# Side-chain changes in a minibinder designed against SarX

The target is the HTH-type transcriptional regulator SarX from Staphylococcus aureus.

Target sequence: MNTEKLETLLGFYKQYKALSEYIDKKYKLSLNDLAVLDLTMKHCKDEKVLMQSFLKTAMDELDLSRTKLLVSIRRLIEKERLSKVRSSKDERTIY

Starting design, a 92-residue minibinder: MSEEEIQRELEEILREIKEVDLLSANATEEERRKFAYSPEEALQIITQSIRRLLRFMKRHPGLPEVENLRAAFRYMLVNRIALELYIASLNN

Co-folded model of the target and the binder:
Amino acid sequence: MNTEKLETLLGFYKQYKALSEYIDKKYKLSLNDLAVLDLTMKHCKDEKVLMQSFLKTAMDELDLSRTKLLVSIRRLIEKERLSKVRSSKDERTIY
Amino acid sequence: MSEEEIQRELEEILREIKEVDLLSANATEEERRKFAYSPEEALQIITQSIRRLLRFMKRHPGLPEVENLRAAFRYMLVNRIALELYIASLNN
Repeated sequence: MNTEKLETLLGFYKQYKALSEYIDKKYKLSLNDLAVLDLTMKHCKDEKVLMQSFLKTAMDELDLSRTKLLVSIRRLIEKERLSKVRSSKDERTIY
Repeated sequence: MSEEEIQRELEEILREIKEVDLLSANATEEERRKFAYSPEEALQIITQSIRRLLRFMKRHPGLPEVENLRAAFRYMLVNRIALELYIASLNN
């Protein structure tokens, strides 16, 4: 009855897992981290004004808890990806 | 909203997403060549499909499929990133 829908969802899940494993192996980042980085590049051109607003927007648009979002931000800062992006004029480069 | 209406909306969302899924391992080369949208059109459609899926998940958080839907949502966010990078390369 729901076989085609289930197969479609399982297909997306497999692709999600494969991509997640590839990115983790190559860059030590999650797919959540990539989404957060992308959103930062789109929204954080003026860093000081945006942090609290960015957190609200990111939680909503990415469907992330505040805790998961802050973990991703910390990981991006530790890997110097977000700190460079937060100078706001650095390129939208995904490492 | 009845269960039947919920499942119908979900089927519509999944079909829409599958049609714009450029990174799908299930897509054949023929399907990729038949992709009829300009890159900008595809970006608009994928953005709307992502938003529609997000709203659906927020309206129906108790669905048994919710974890698989979240995975699809995350996958499509990355798919959009890939498309955005492709569009940026065309402007160079």

Every structure and binding outcome described here is computed rather than measured.

Variant 1. Mutant Y75R; predicted target binding is greatly diminished relative to the reference, meaning the best design so far (here the starting design). Y75, in binder helix 3, lies against target F12, Q15, Y16 and L19 and hydrogen-bonds to Q15. With arginine, the binder cannot be placed reliably on the target. A flexible, charged side chain is probably a poor substitute for a ring on this largely nonpolar patch. Y75 is retained.

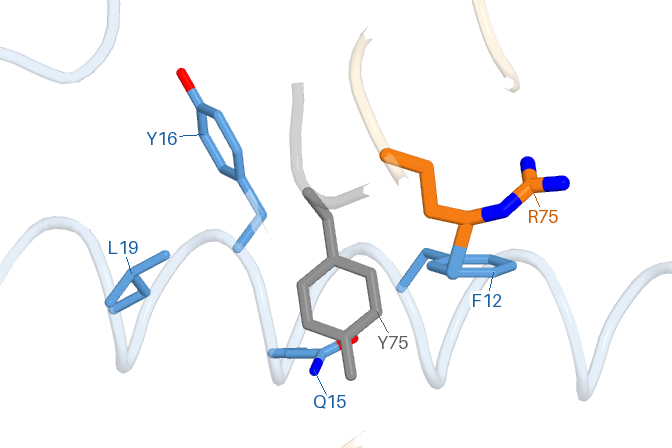
Y75R with target F12, Q15, Y16 and L19, showing the old side chain in gray, the new one in orange and target residues in blue. In every panel, a dashed line is a polar contact in that particular model; the text counts only contacts that most of the models share.

Variant 2. The A71Y variant should bind the target more tightly than the reference. Alanine and tyrosine at this helix 3 position both contact target Y13 and Y16. The partners are unchanged, so the gain plausibly comes from a ring covering more of these aromatic side chains than a methyl group can. This variant becomes the reference.

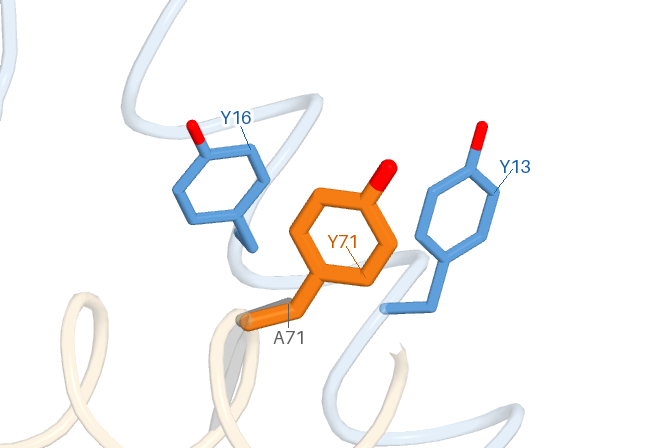
A71Y with target Y13 and Y16.

Variant 3. The effect of E65D with F73H on predicted binding is detrimental. In binder helix 3, E65 forms a salt bridge with target K5 and rests against target L9, while F73 contacts target L62. The variant yields no dependable binding mode. Aspartate shortens the reach toward the lysine, and histidine offers the leucine a more polar ring, so either change could be responsible. Neither is kept.

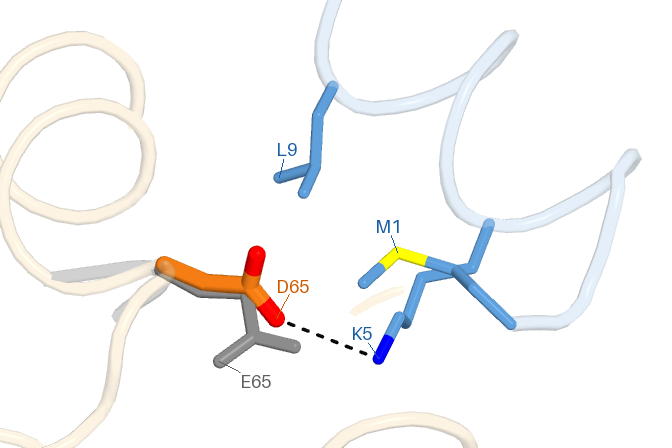
E65D with target M1, K5 and L9.

Variant 4. In the E65R/I81A variant, the modelled association with the target is much weaker than in the reference, and the binder's position becomes uncertain. Arginine puts a positive charge where E65 pairs with target K5. Further along helix 3, alanine removes most of the side chain that lies against target L34 and D38. Charge repulsion and lost packing are both plausible causes, and the reference stands.

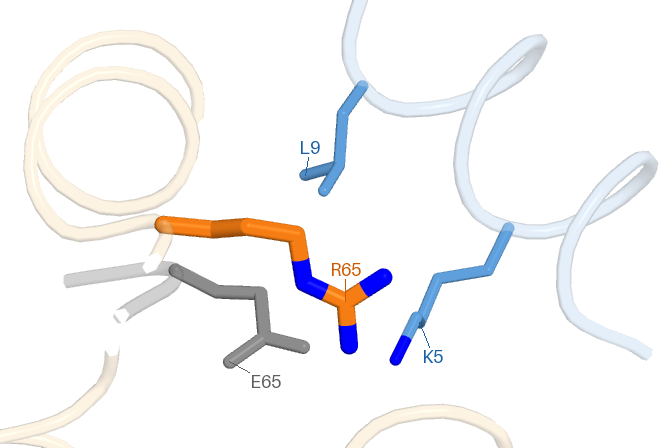
E65R with target K5 and L9, the variant being superimposed on the reference pose.

Variant 5. Mutant Y71H; predicted target binding is essentially preserved. Histidine contacts target Y13 and Y16 just as tyrosine does. This suggests that a flat ring is the useful feature at binder position 71 and that the tyrosine hydroxyl is dispensable. With no clear gain, Y71 stays.

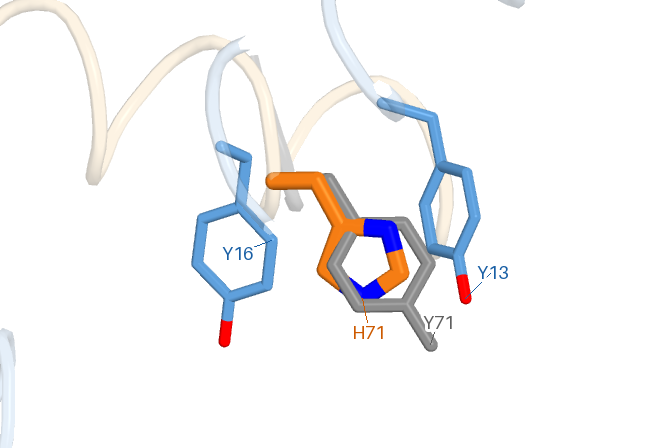
Y71H with target Y13 and Y16.

Variant 6. The R70H variant should bind the target about as well as the reference. In helix 3, a hydrogen bond to target D63 replaces the salt bridge to the same residue. Elsewhere, binder L77 gains contact with target L62, binder K58 loses its hydrogen bond to the target D60 backbone, and binder R74 loses its hydrogen bond to target N32 and its contact with L64. These shifts appear to balance, and R70 is retained.

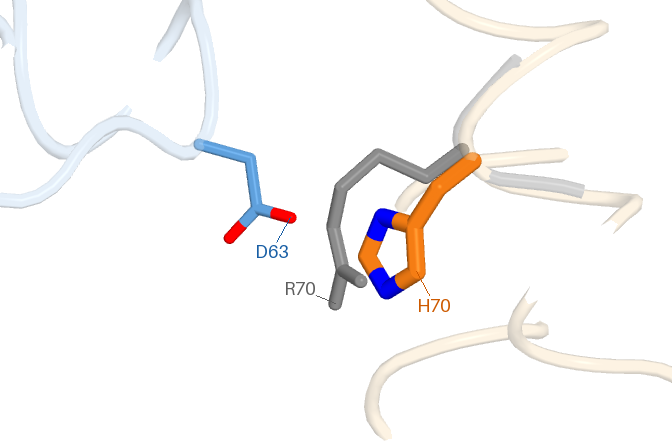
R70H with target D63.

Variant 7. The effect of Y71L with R80K on predicted binding is unfavorable, and no well-defined complex emerges. Both changes lie in helix 3. Leucine removes the ring facing target Y13 and Y16, while lysine preserves the positive charge that sits close to the like-charged target K42. Loss of the ring would fit the earlier results at position 71, but a contribution from R80K cannot be excluded. Both are discarded.

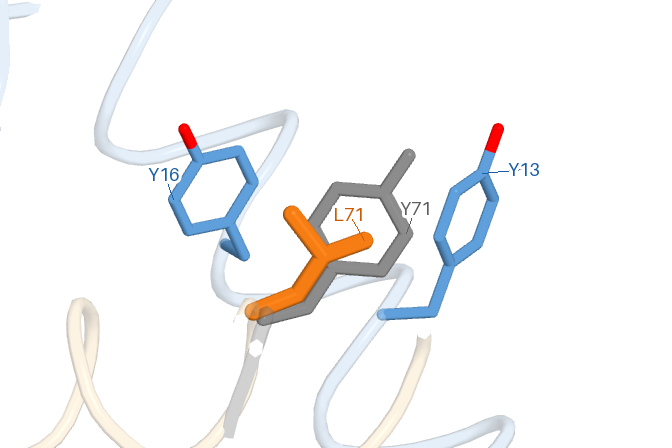
Y71L with target Y13 and Y16.

Variant 8. In the E67R/L83V variant, the computed interaction with the target is stronger than in the reference. Neither helix 3 position touches the target consistently, before or after the change, so direct contacts do not explain the gain. The charge reversal or the smaller nonpolar side chain may act indirectly, and neither can be credited alone. Both are carried forward in the new reference.

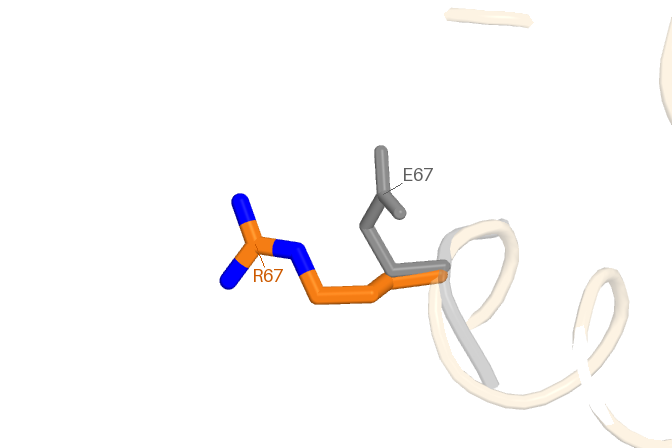
E67R, with no target residue near enough to be drawn.

Variant 9. Mutant L23I; predicted target binding is diminished. This helix 1 position makes no lasting contact with the target as either leucine or isoleucine, leaving the loss unexplained by the interface. Isoleucine branches closer to the backbone and might disturb the binder's local structure. L23 is retained.

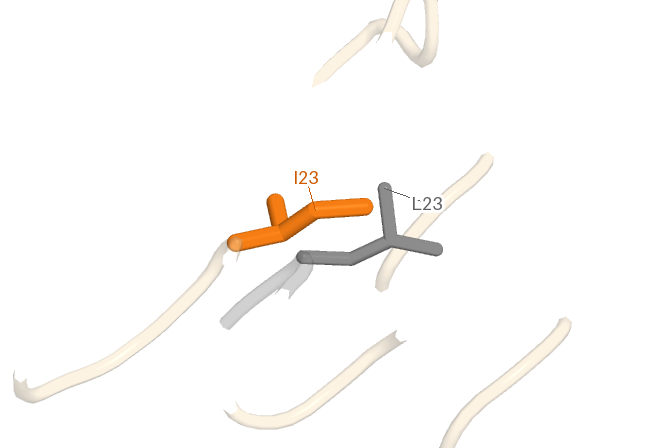
L23I, with no target residue near enough to be drawn.

Variant 10. The L22K variant should bind the target more tightly than the reference. Neither the old nor the new side chain at this helix 1 position engages the target steadily, so the contacts again offer no explanation. If the site is exposed, lysine may suit the surrounding water better than leucine does. The variant becomes the reference.

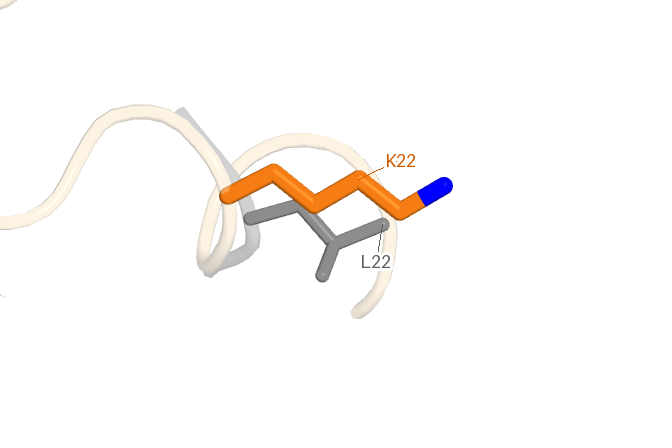
L22K, with no target residue near enough to be drawn.

Variant 11. The effect of L14F on predicted binding is severely detrimental. L14, in binder helix 1, fits against target K5, T8 and L9, whereas the phenylalanine variant cannot be docked with confidence. Both side chains are hydrophobic, which points to shape: a broad, rigid ring may be too bulky to sit against this stretch of target helix. The change is not kept.

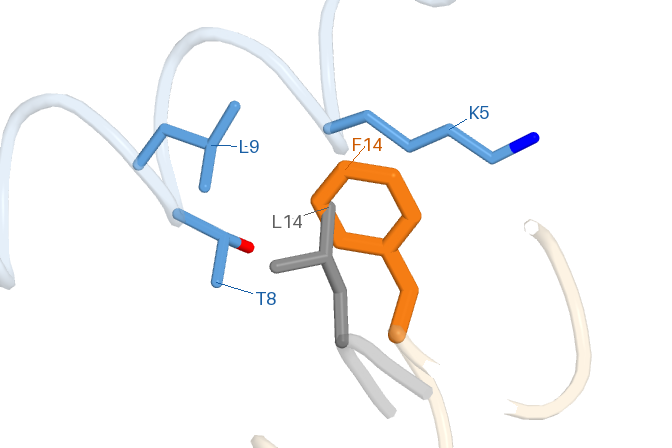
L14F with target K5, T8 and L9.

Variant 12. In the K18L/A72Y variant, the predicted hold on the target is weaker than in the reference. Binder K18, in helix 1, lies against target T8, which leucine only grazes. In helix 3, tyrosine keeps the contact that A72 makes with target F12. Binder L14 and L69 also gain contact with F12, and binder N68 gains a hydrogen bond to the target L9 backbone. However, binder L10 loses target K5, and L14 loses target T8 and L9. Helix 1 appears to sit differently, though either change could cause this. Neither is adopted.

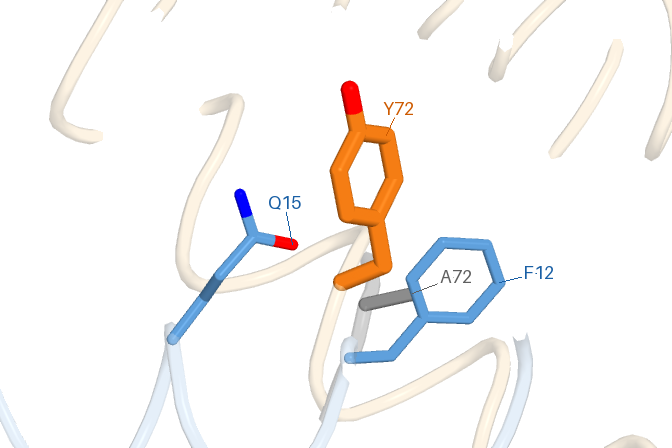
A72Y with target F12 and Q15.

Variant 13. Mutant F73Y; predicted target binding is sharply diminished. In helix 3, tyrosine keeps the contact of phenylalanine with target L62 and adds a hydrogen bond to the target E61 backbone, so the contacts alone do not account for the loss. Burying a hydroxyl may cost more than the new bond returns. A preference for a wholly nonpolar ring would also fit variant 3, which includes F73H. F73 is retained.

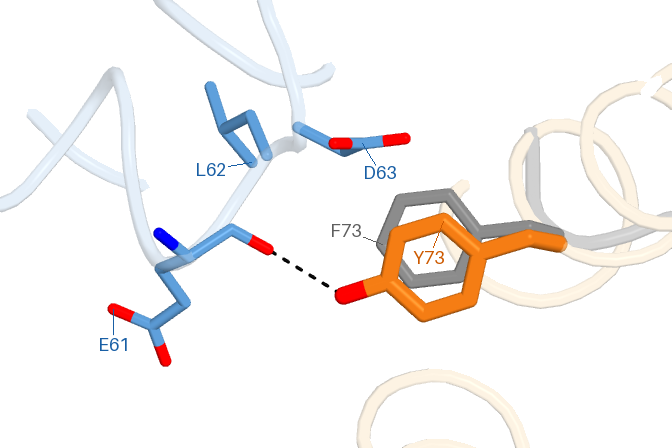
F73Y with target E61, L62 and D63.

Variant 14. The Q7E variant should bind the target roughly as well as the reference. In binder helix 1, the hydrogen bond from glutamine to target K5 becomes a salt bridge. Charge pairs exposed to water often add little over a neutral hydrogen bond, which may be the case here. Q7 stays.

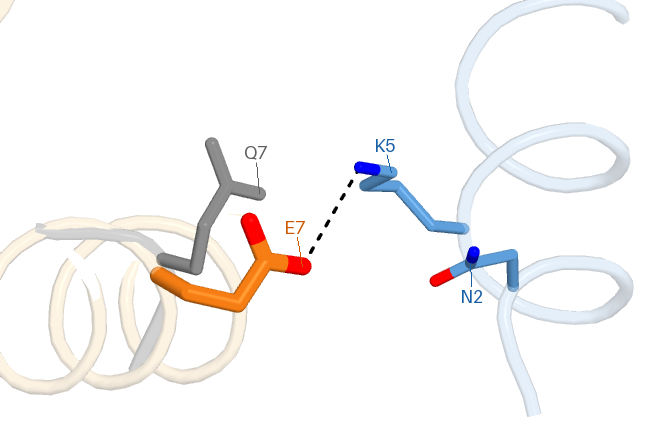
Q7E with target N2 and K5.

Variant 15. The effect of Y86K on predicted binding is approximately neutral. Neither side chain at this position, near the end of binder helix 3, has a persistent partner on the target. That is consistent with its tolerating the exchange of a ring for a charge. The reference is unchanged.

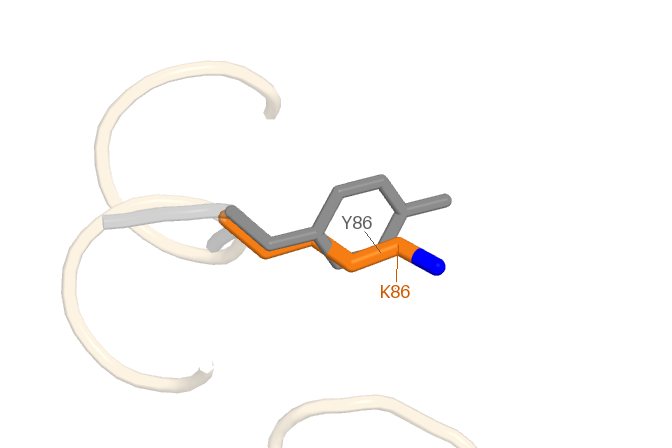
Y86K, with no target residue near enough to be drawn.

Variant 16. In the Q7M variant, modelled binding is weaker than in the reference. Methionine gives up the hydrogen bond to target K5 and only brushes that residue. Since glutamine and glutamate perform alike, binder position 7 seems to need an oxygen that can engage the lysine's amino group, with or without a charge. Q7 is retained.

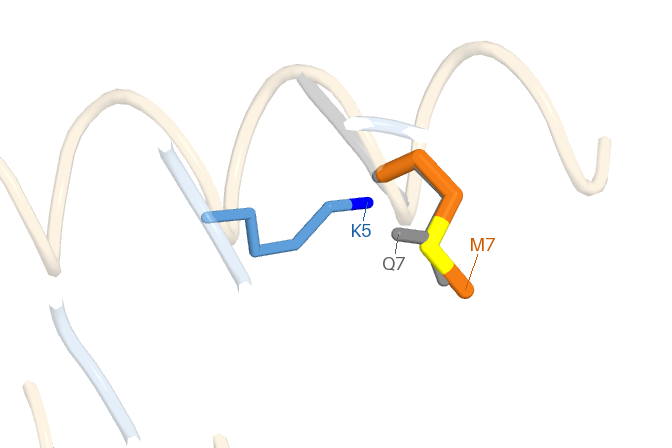
Q7M with target K5.

Variant 17. Mutant A72K/V78I; predicted target binding is greatly diminished, and the complex has no reliable geometry. In binder helix 3, A72 faces target F12, and V78 sits among target L19, L31 and L34. Lysine brings length and charge to an aromatic contact, while isoleucine adds bulk to a possibly snug leucine cluster. Both variants that enlarge position 72 fare worse, but each carries a second change, so the cause remains open. Neither change is kept.

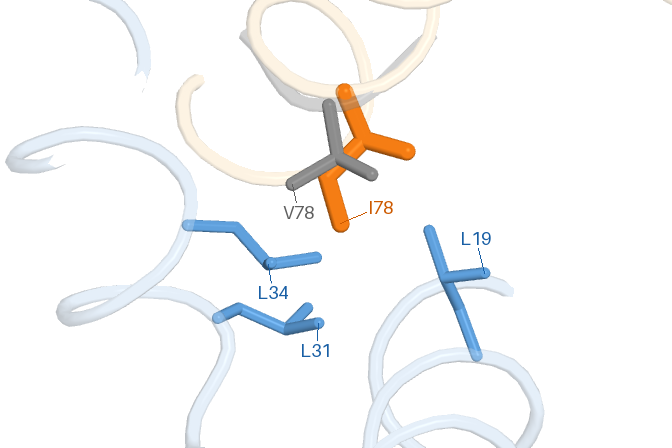
V78I with target L19, L31 and L34, the variant being superimposed on the reference pose.

Variant 18. The L14I variant should bind the target more tightly than the reference. Isoleucine keeps the helix 1 contacts with target K5, T8 and L9 and also reaches target F12. Binder N68 gains a hydrogen bond to the target L9 backbone, while binder L69 loses contact with L9. Taken with L14F, this suggests that the site suits a medium-sized aliphatic side chain and is sensitive to its branching. The variant becomes the reference.

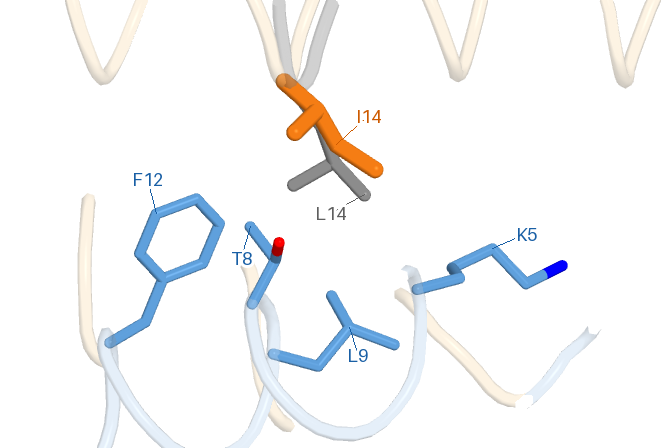
L14I with target K5, T8, L9 and F12.

Variant 19. The effect of Y75W on predicted binding is detrimental. In the reference, binder Y75 lies against target F12, Q15 and Y16. Tryptophan keeps Q15 and reaches L19 but loses both aromatic partners. Together with Y75R, this implies that the site favors a ring small enough to settle against F12 and Y16. Y75 is retained.

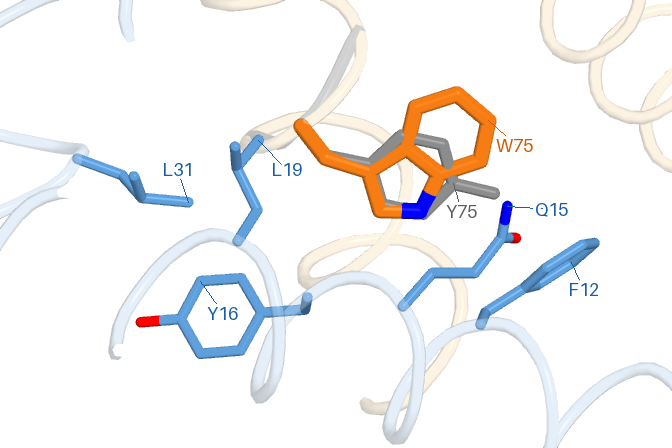
Y75W with target F12, Q15, Y16, L19 and L31.

The best design overall is variant 18, which carries L14I, L22K, E67R, A71Y and L83V. It is predicted to bind far better than the starting design, and its interface is modelled with confidence.

Final design: MSEEEIQRELEEIIREIKEVDKLSANATEEERRKFAYSPEEALQIITQSIRRLLRFMKRHPGLPEVRNLRYAFRYMLVNRIAVELYIASLNN

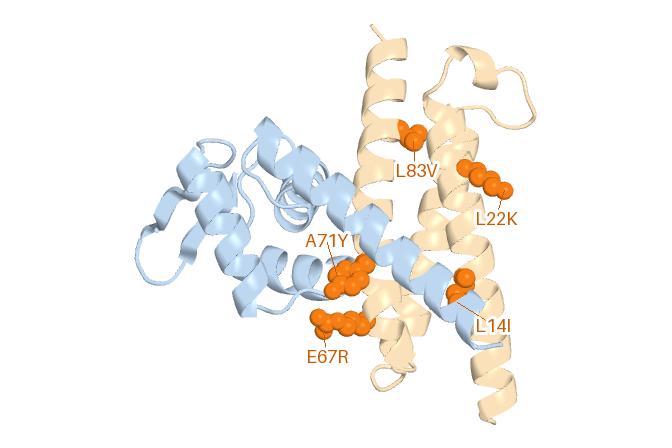
The final complex, with the target in pale blue, the binder in pale orange and side chains that differ from the start as orange spheres.

The predictions favor a binder whose helix 3 covers the target's aromatic and leucine-rich surface with closely fitted side chains. Binder position 71 does best with a ring, tyrosine or histidine, against target Y13 and Y16. Position 75 prefers tyrosine against target F12, Q15 and Y16, and position 73 prefers phenylalanine against target L62. In helix 1, isoleucine is the favored residue at position 14, against target K5, T8, L9 and F12. Binder A72 against target F12, V78 in the leucine cluster and I81 against target L34 and D38 are best left in place, although each is varied only alongside another change.

Around this core, the models favor oxygen-bearing partners for target K5, with glutamine or glutamate at binder position 7 and, less certainly, glutamate at 65. Target D63 accepts either arginine or histidine at binder position 70. Binder R74, which hydrogen-bonds to target N32 and the L62 and D63 backbone, and binder E84, which pairs with target K42, also contribute contacts but are never varied. Away from the interface, the predictions favor L22K and the E67R/L83V pair and disfavor L23I, for reasons the contacts do not reveal. At the interface, they argue against phenylalanine at 14, arginine or tryptophan at 75, an added hydroxyl at 73 and methionine at 7.